# Side-chain review of a nanobody against an Erwiniaceae immunity protein

Target, a contact-dependent growth inhibition system immunity protein from Erwiniaceae: MENYRSIKMFFLIFFGQDADHWGNSYPEIVDSAIEFQDGVDDVLISDIDRFLSEHLTNEKASQVLNEITMGSVGDTASFPPTLIDFLTWLSVYLKQKRDE

Starting binder, a 126-residue nanobody (VHH): QVQLVESGGGLVQPGGSLRLSCAASGFDFLLYNMNWVRQPPGKGLEWVSGISVTGEVTTYADSVEGRFTIIRDNDKKMVYLQMTSLKTEDTAVYYCAKDKEDGSPFARSPSGVDSEGQGTQVTVSS

The predicted pose of the binder on its target:
């Protein structure tokens, strides 16, 4: 059973060490991810929403993300201003792009 | 269309308190950091305060830190500015604004935000 697999793969591919390859801003990186994957992944959206409902503090959310990405995004998991802010934005942004 | 409707301004003595309100509609409120900016008489806009999409992080201009508190209510799509220890230099028209770019770090400048409303006048005088 692969808990949060879509979150793991999304962050490893697009927000790892080479994130600036995909873009110079969070919307640009996410737009590149949507184009690379030929659309918006509904499983990613549902996994983000479930992650947010299960991990209510920035400290806990950051620990869990670090665990599922095996430390590969740890330094960049301090997304400004917080990871919970970033994931909340990302869920809404992906839903908006899906419905376009 | 984006709508930001400010209210709660008025005339107050130095040292007094006011709470400003902003009702937001016409955009996806959760995509944007929100801000207050102000325009003192005869001057340009200056940035006052910002709040992250979840409300967990707040930032303030040095001139207001410790005296003003920004709050957002995402269920009601409202932004507030609780002002205390008001000074005559706080006299201005106050505008609610969203960041121009979603998902960005705080704008912290009037050029980085969209102020769409008519504003609410705050006058601090003895």
């Amino acid at each position: 059973m692969e808990n949060y697999r879509s979150i793991k793969m999304f962050f490893l591919i697009f927000f790892g060490q080479d994130a600036d390859h995909w873009g110079n801003s969070y919307p640009e990186i996410v737009d590149s991810a949507i184009e690379f994957q030929d659309g918006v992944d509904d499983v990613l959206i549902s996994d983000i929403d479930r992650f947010l409902s299960e991990h209510l503090t920035n400290e806990k959310a950051s620990q869990v993300l670090n665990e599922i990405t095996m430390g590969s995004v740890g330094d960049t998991a301090s997304f400004p201003p917080t990871l919970i802010d970033f994931l909340t934005w990302l869920s809404v942004y992906l839903k908006q792009k899906r419905d376009e | 269309q984006v709508q930001l409707v400010e209210s709660g301004g008025g005339l107050v003595q130095p040292g007094g308190s006011l709470r400003l309100s902003c009702a937001a509609s016409g955009f996806d409120f959760l995509l944007y950091n929100m801000n207050w900016v102000r325009q003192p008489p005869g001057k340009g806009l200056e940035w006052v305060s910002g709040i992250s999409v979840t409300g967990e992080v707040t930032t303030y201009a040095d001139s207001v830190e410790g005296r003003f508190t920004i709050i957002r209510d995402n269920d009601k799509k409202m932004v507030y500015l609780q002002m205390t220890s008001l000074k005559t230099e706080d006299t201005a028209v106050y505008y609610c604004a969203k960041d121009k770019e979603d998902g960005s770090p705080f704008a912290r400048s009037p050029s980085g935000v969209d102020s769409e409303g008519q504003g609410t006048q705050v006058t601090v005088s003895s």

The site on the target is mostly helical, comprising Y26, P27, N58, I84, D85, F86, T88, W89, V92, Y93 and Q96, with P80, P81 and T82 in an adjoining loop. Every structure and binding outcome here is computed, and none is measured.

Numbering is sequential along each chain and follows no antibody scheme. Each round makes substitutions in the parent, the best design so far, within the nanobody's binding loops, CDR1, CDR2 and CDR3.

## Round 1: S52->V/V53->H/E56->L

The model says these CDR2 substitutions weaken the interface. Neither the start nor the variant is placed reliably on the target, so contacts cannot explain the difference. The start remains the parent.

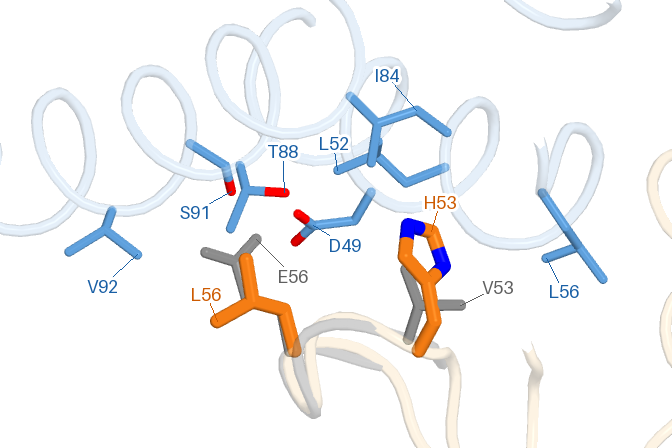
V53->H/E56->L near target D49, L52, L56, I84 and T88, with the old binder laid onto the new pose (old side chains gray, new ones orange, target residues blue). Each close-up shows one of several predicted models, with close polar atoms joined by dashes; the description keeps to bonds found in a majority of the models.

## Round 2: D102->S

Relative to the parent, D102->S in CDR3 is predicted to make a far better binder. The nanobody now takes a defined position, with S102 hydrogen bonding to target W89. A small neutral hydroxyl probably suits the edge of this indole better than a carboxylate, which is costly to shield from water. The variant becomes the parent.

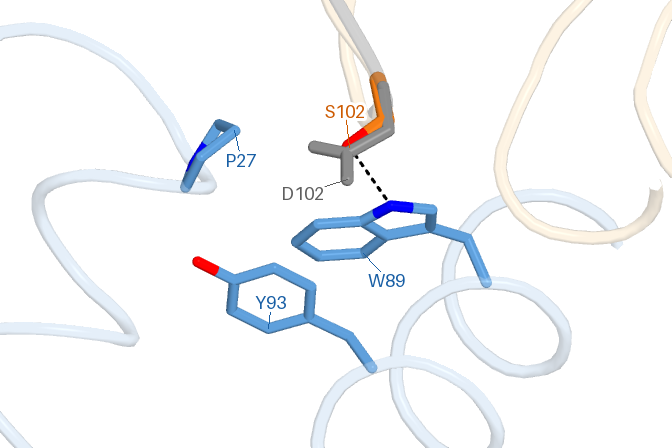
D102->S beside target P27, W89 and Y93.

## Round 3: S52->K

The S52->K variant's predicted binding falls far below the parent's. In CDR2, S52 hydrogen bonds to target D85, and with lysine the model finds no dependable complex. Lysine could in principle pair with the acid, but it is probably too long for a space that fits serine. S52 stays.

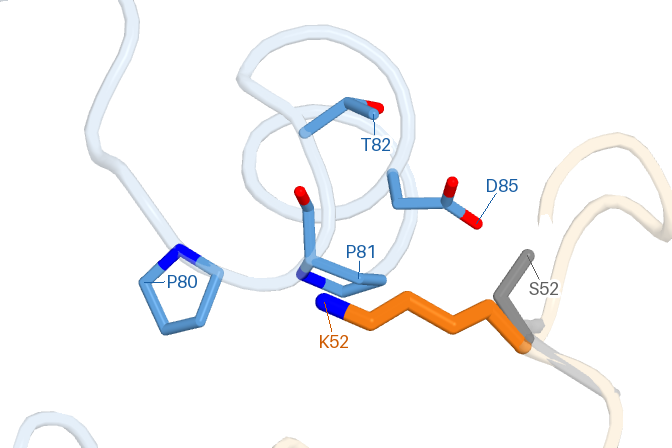
S52->K laid onto the parent's pose, near target P80, P81, T82 and D85.

## Round 4: V57->E

For V57->E in CDR2, the computed verdict is a severely impaired binder. Valine rests against target P81, whereas glutamate lies against target T82. Giving up a nonpolar contact and adding negative charge in the neighborhood of target D85 may both contribute. The parent keeps V57.

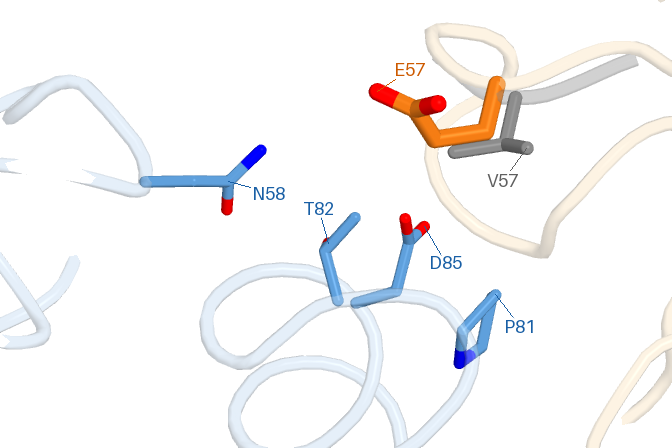
V57->E with target N58, P81, T82 and D85.

## Round 5: L30->M/S52->H/G103->W

According to the model, these substitutions, one in each CDR, greatly weaken the interface. In the parent, L30 contacts target V92, S52 bonds to target D85, and G103 grazes target Y26, P27 and W89. The variant has no reliable placement and is dropped. Crowding by the new rings is plausible, though no single substitution can be blamed.

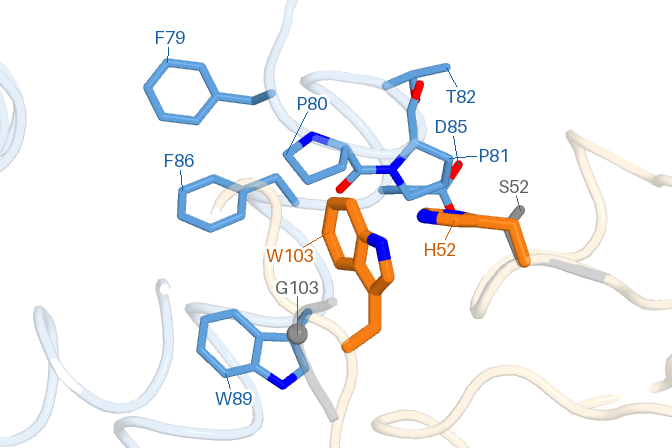
G103->W and S52->H laid onto the parent's pose, near target P80, D85, F86 and W89.

## Round 6: V53->A

Compared with the parent, V53->A is expected to give a far poorer binder. This CDR2 valine sits against target D85 and forms a backbone hydrogen bond with it. Alanine has the same backbone groups, yet the binding mode becomes uncertain, suggesting that the branched side chain helps seat the loop. V53 is retained.

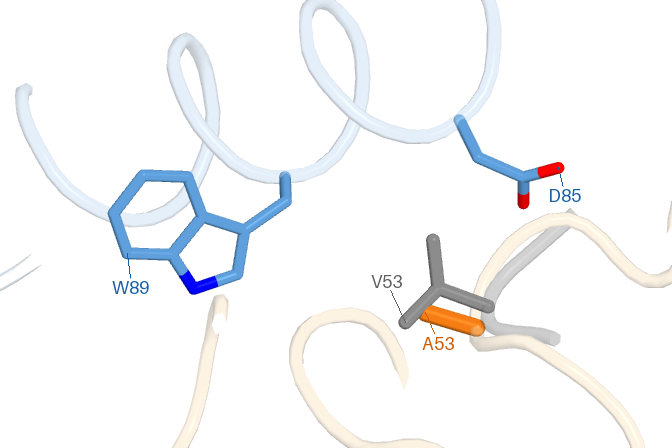
V53->A laid onto the parent's pose, beside target D85 and W89.

## Round 7: V53->L/G103->A/F106->Y

This variant underperforms the parent in predicted binding. L53 keeps valine's interactions with target D85 and also reaches target W89. In CDR3, A103 presses on that same tryptophan, and Y106 meets target P81 as phenylalanine does. The contacts show no clear cause for the decline, and the parent stands.

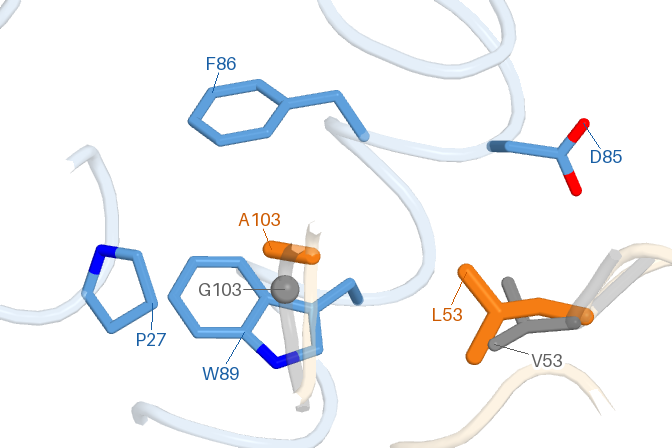
V53->L and G103->A with target P27, D85, F86 and W89.

## Round 8: V53->W/T54->G/V57->P

The predicted verdict on this CDR2 variant is a greatly impaired binder. The parent's T54 hydrogen bonds to target D85 through both backbone and side chain and touches target T88, while V53 and V57 contact target D85 and P81 respectively. The variant cannot be positioned with confidence and is set aside. A bulky ring, a flexible glycine and a rigid proline together probably reshape the loop.

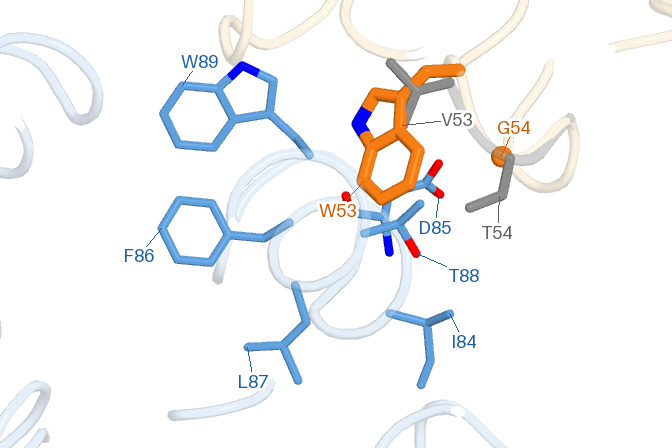
V53->W and T54->G laid onto the parent's pose, along target I84 to W89.

## Round 9: D28->N

The model says D28->N in CDR1 strengthens the interface. Aspartate only brushes target V92 and Q96, whereas asparagine hydrogen bonds to Q96. The amide is about the same size as the carboxylate but removes a charge and adds a hydrogen bond donor, which likely explains the gain. N28 is carried forward.

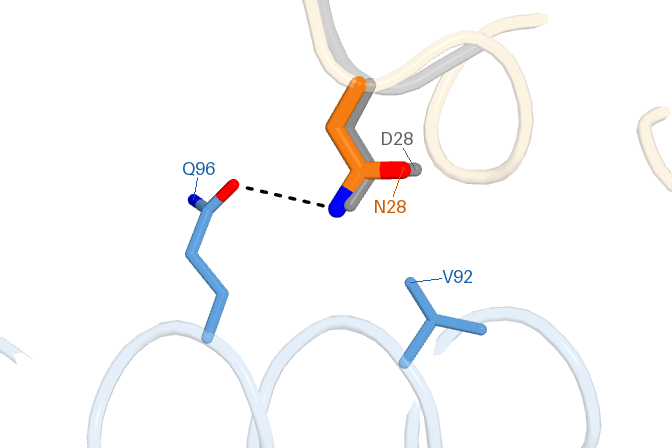
D28->N beside target V92 and Q96.

## Round 10: E56->L/S102->T/F106->L

Relative to the parent, these substitutions make a better predicted binder. E56 puts a negative charge close to target D85, and L56 replaces it with a nonpolar contact to target I84. T102 keeps the hydrogen bond to target W89 and, with its extra methyl group, also lies against the ring. L106 gives up phenylalanine's contact with target P81 and finds no lasting partner.

The changes at 56 and 102 both look chemically favorable, but neither is tested alone, and E56->L is also part of the losing set in round 1. All three pass into the new parent.

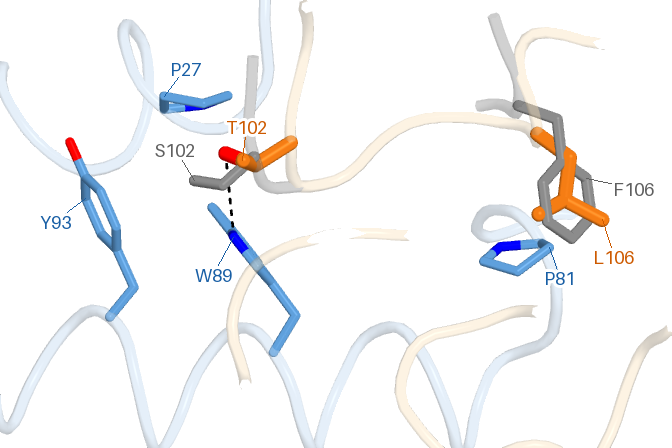
S102->T and F106->L with target P27, P81, W89 and Y93.

## Round 11: G103->V

The G103->V variant's modelled binding falls short of the parent's. Glycine skims target Y26, P80, F86 and W89, while valine makes fuller contact with all of them and with target P27. As with the set containing alanine in round 7, added contact brings no benefit. CDR3 may need glycine's backbone freedom or its close approach to the target. G103 stays.

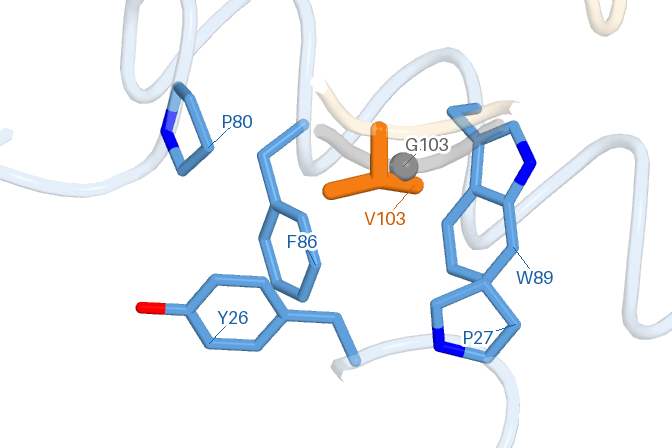
G103->V among target Y26, P27, P80, F86 and W89.

## Round 12: T102->P

For T102->P, the model's verdict is a much impaired binder. Threonine's hydrogen bond and close fit with target W89 give way to glancing contact with target P27 and W89. Proline has neither a hydroxyl nor a backbone NH, and it constrains the loop. Together with round 2, this suggests that the position needs a small, neutral hydrogen-bonding residue. T102 is kept.

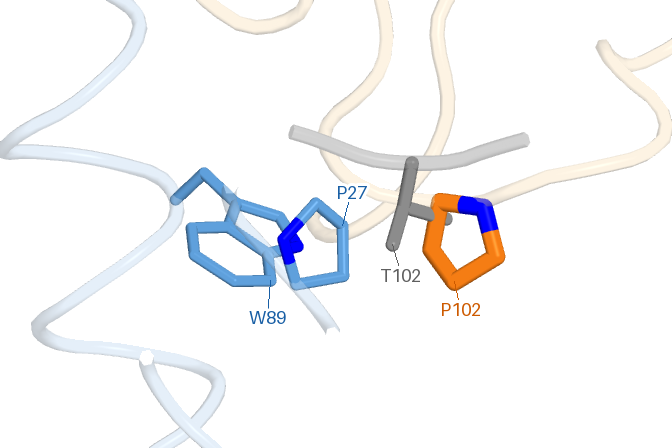
T102->P beside target P27 and W89.

## Round 13: L31->Y

In the model, L31->Y in CDR1 sharply weakens the interface. Leucine nestles against the hydrophobic patch formed by target W89, V92 and Y93. Tyrosine keeps those partners and adds target Q96, so the contacts alone do not explain the loss. Its long, flat side chain may fit the patch less well. The parent is unchanged.

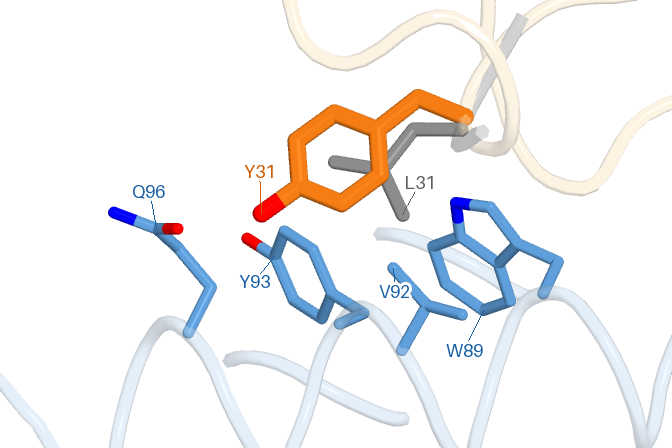
L31->Y with target W89, V92, Y93 and Q96.

## Round 14: L56->Q/T102->S/S104->F

Against the parent, this combination is predicted to make a poorer binder. Q56 trades leucine's contact with target I84 for a hydrogen bond to target N58. S102 still bonds to target W89 but loses threonine's packing. F104 lies against target S25 and P27, whereas serine lightly touches target P80 and P81. Binder V57 also regains contact with target P81.

The lost nonpolar contacts at 56 and 102 may outweigh these additions, although the effects cannot be separated. None of the substitutions is kept.

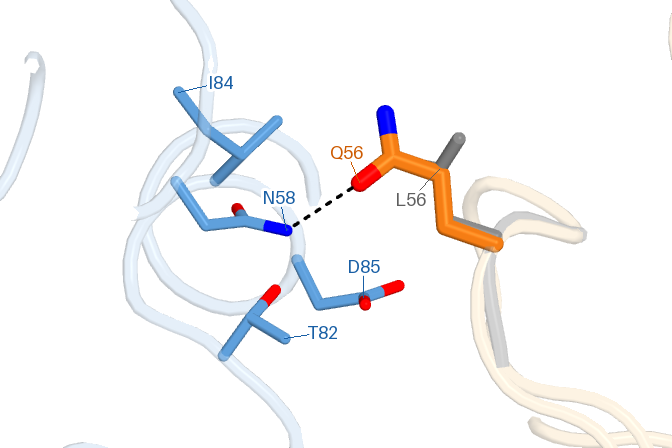
L56->Q with target N58, T82, I84 and D85.

## Round 15: L31->D

The L31->D variant underperforms the parent by a wide margin in computed binding. With leucine no longer covering target W89, V92 and Y93, the model cannot settle on a complex. A short, charged side chain is probably a poor match for this nonpolar surface. Alongside round 13, this suggests that both shape and hydrophobicity matter, and L31 remains.

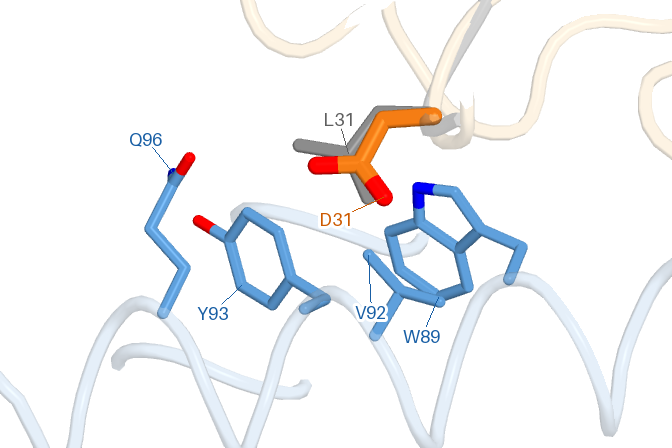
L31->D laid onto the parent's pose, near target W89, V92, Y93 and Q96.

## Round 16: V53->H/S104->I/P105->M

The computed verdict on this variant is a heavily impaired binder. In place of valine's interactions with target D85, H53 bonds to that residue's backbone and leans on target T88 and W89. I104 reaches well beyond serine's light contacts, to target Y26, P80, F86 and W89. M105 keeps proline's contact with target P80.

Elsewhere, binder L30 leaves target V92, binder T54 loses its backbone bond to target D85, and binder L56 leaves target I84. The larger side chains seem to shift the nanobody at the expense of existing interactions. The parent is retained.

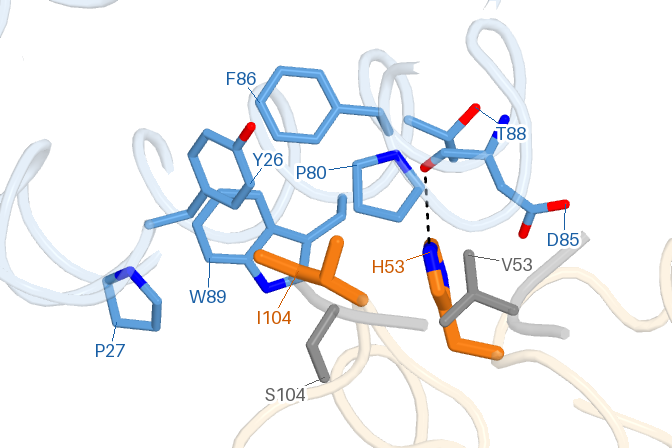
V53->H and S104->I with target Y26, P80, D85, F86, T88 and W89.

## Round 17: P110->G

The model says P110->G in CDR3 greatly weakens the interface. Neither residue touches the target consistently, so direct contacts offer no explanation. Proline may hold the loop in a useful shape that flexible glycine relaxes. P110 stays.

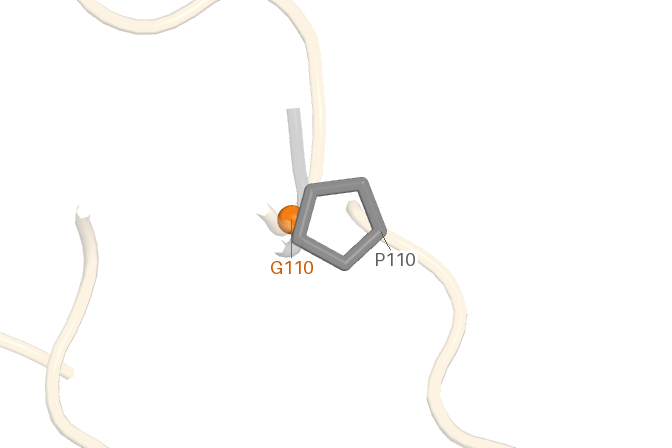
P110->G, with no target residue close enough to be drawn.

## The best design and what the target wants

The best design is the round 10 variant, which differs from the start by D28->N/E56->L/D102->T/F106->L. It is predicted to bind far better than the start, with a confidently modelled interface.

Final sequence: QVQLVESGGGLVQPGGSLRLSCAASGFNFLLYNMNWVRQPPGKGLEWVSGISVTGLVTTYADSVEGRFTIIRDNDKKMVYLQMTSLKTEDTAVYYCAKDKETGSPLARSPSGVDSEGQGTQVTVSS

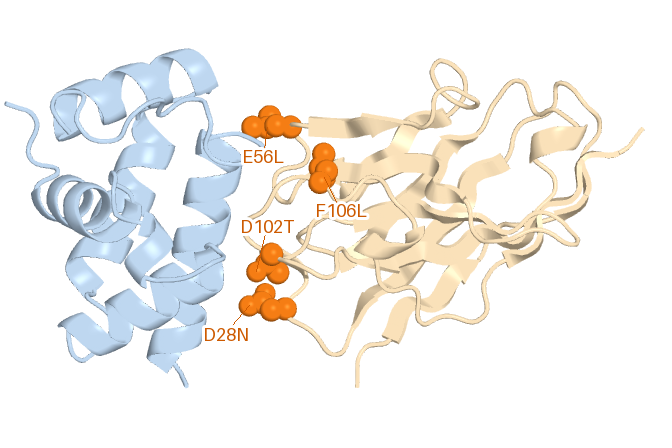
The final complex, with the target pale blue, the binder pale orange and side chains that differ from the start as orange spheres.

The predictions favor a binder that engages the target helix from I84 to Q96, especially D85 and W89. Target D85 is held by short CDR2 residues: hydroxyls at binder 52 and 54, backbone hydrogen bonds from 53 and 54, and a compact valine at 53. Target W89 favors a small, neutral hydroxyl at binder 102. Serine in place of aspartate gives the only large single-round gain, and the best design carries threonine.

Around this center, the model favors leucines at binder 30 and 31 over the patch of target W89, V92 and Y93, and an amide at binder 28 for target Q96. Binder L56 on target I84 and binder P105 on target P80 complete the nonpolar contacts, though the contributions of L30, L56 and P105 are not isolated. Binder G103 and P110 are worth keeping despite little or no contact, probably for loop shape.

The predictions argue against acids at binder 31, 57 and 102, and possibly 56. They also disfavor lysine at 52, alanine at 53, tyrosine at 31, proline at 102 and added bulk at 103. Larger side chains repeatedly reach more of this target while predicted binding falls, so extra contact alone is a poor reason to keep a substitution.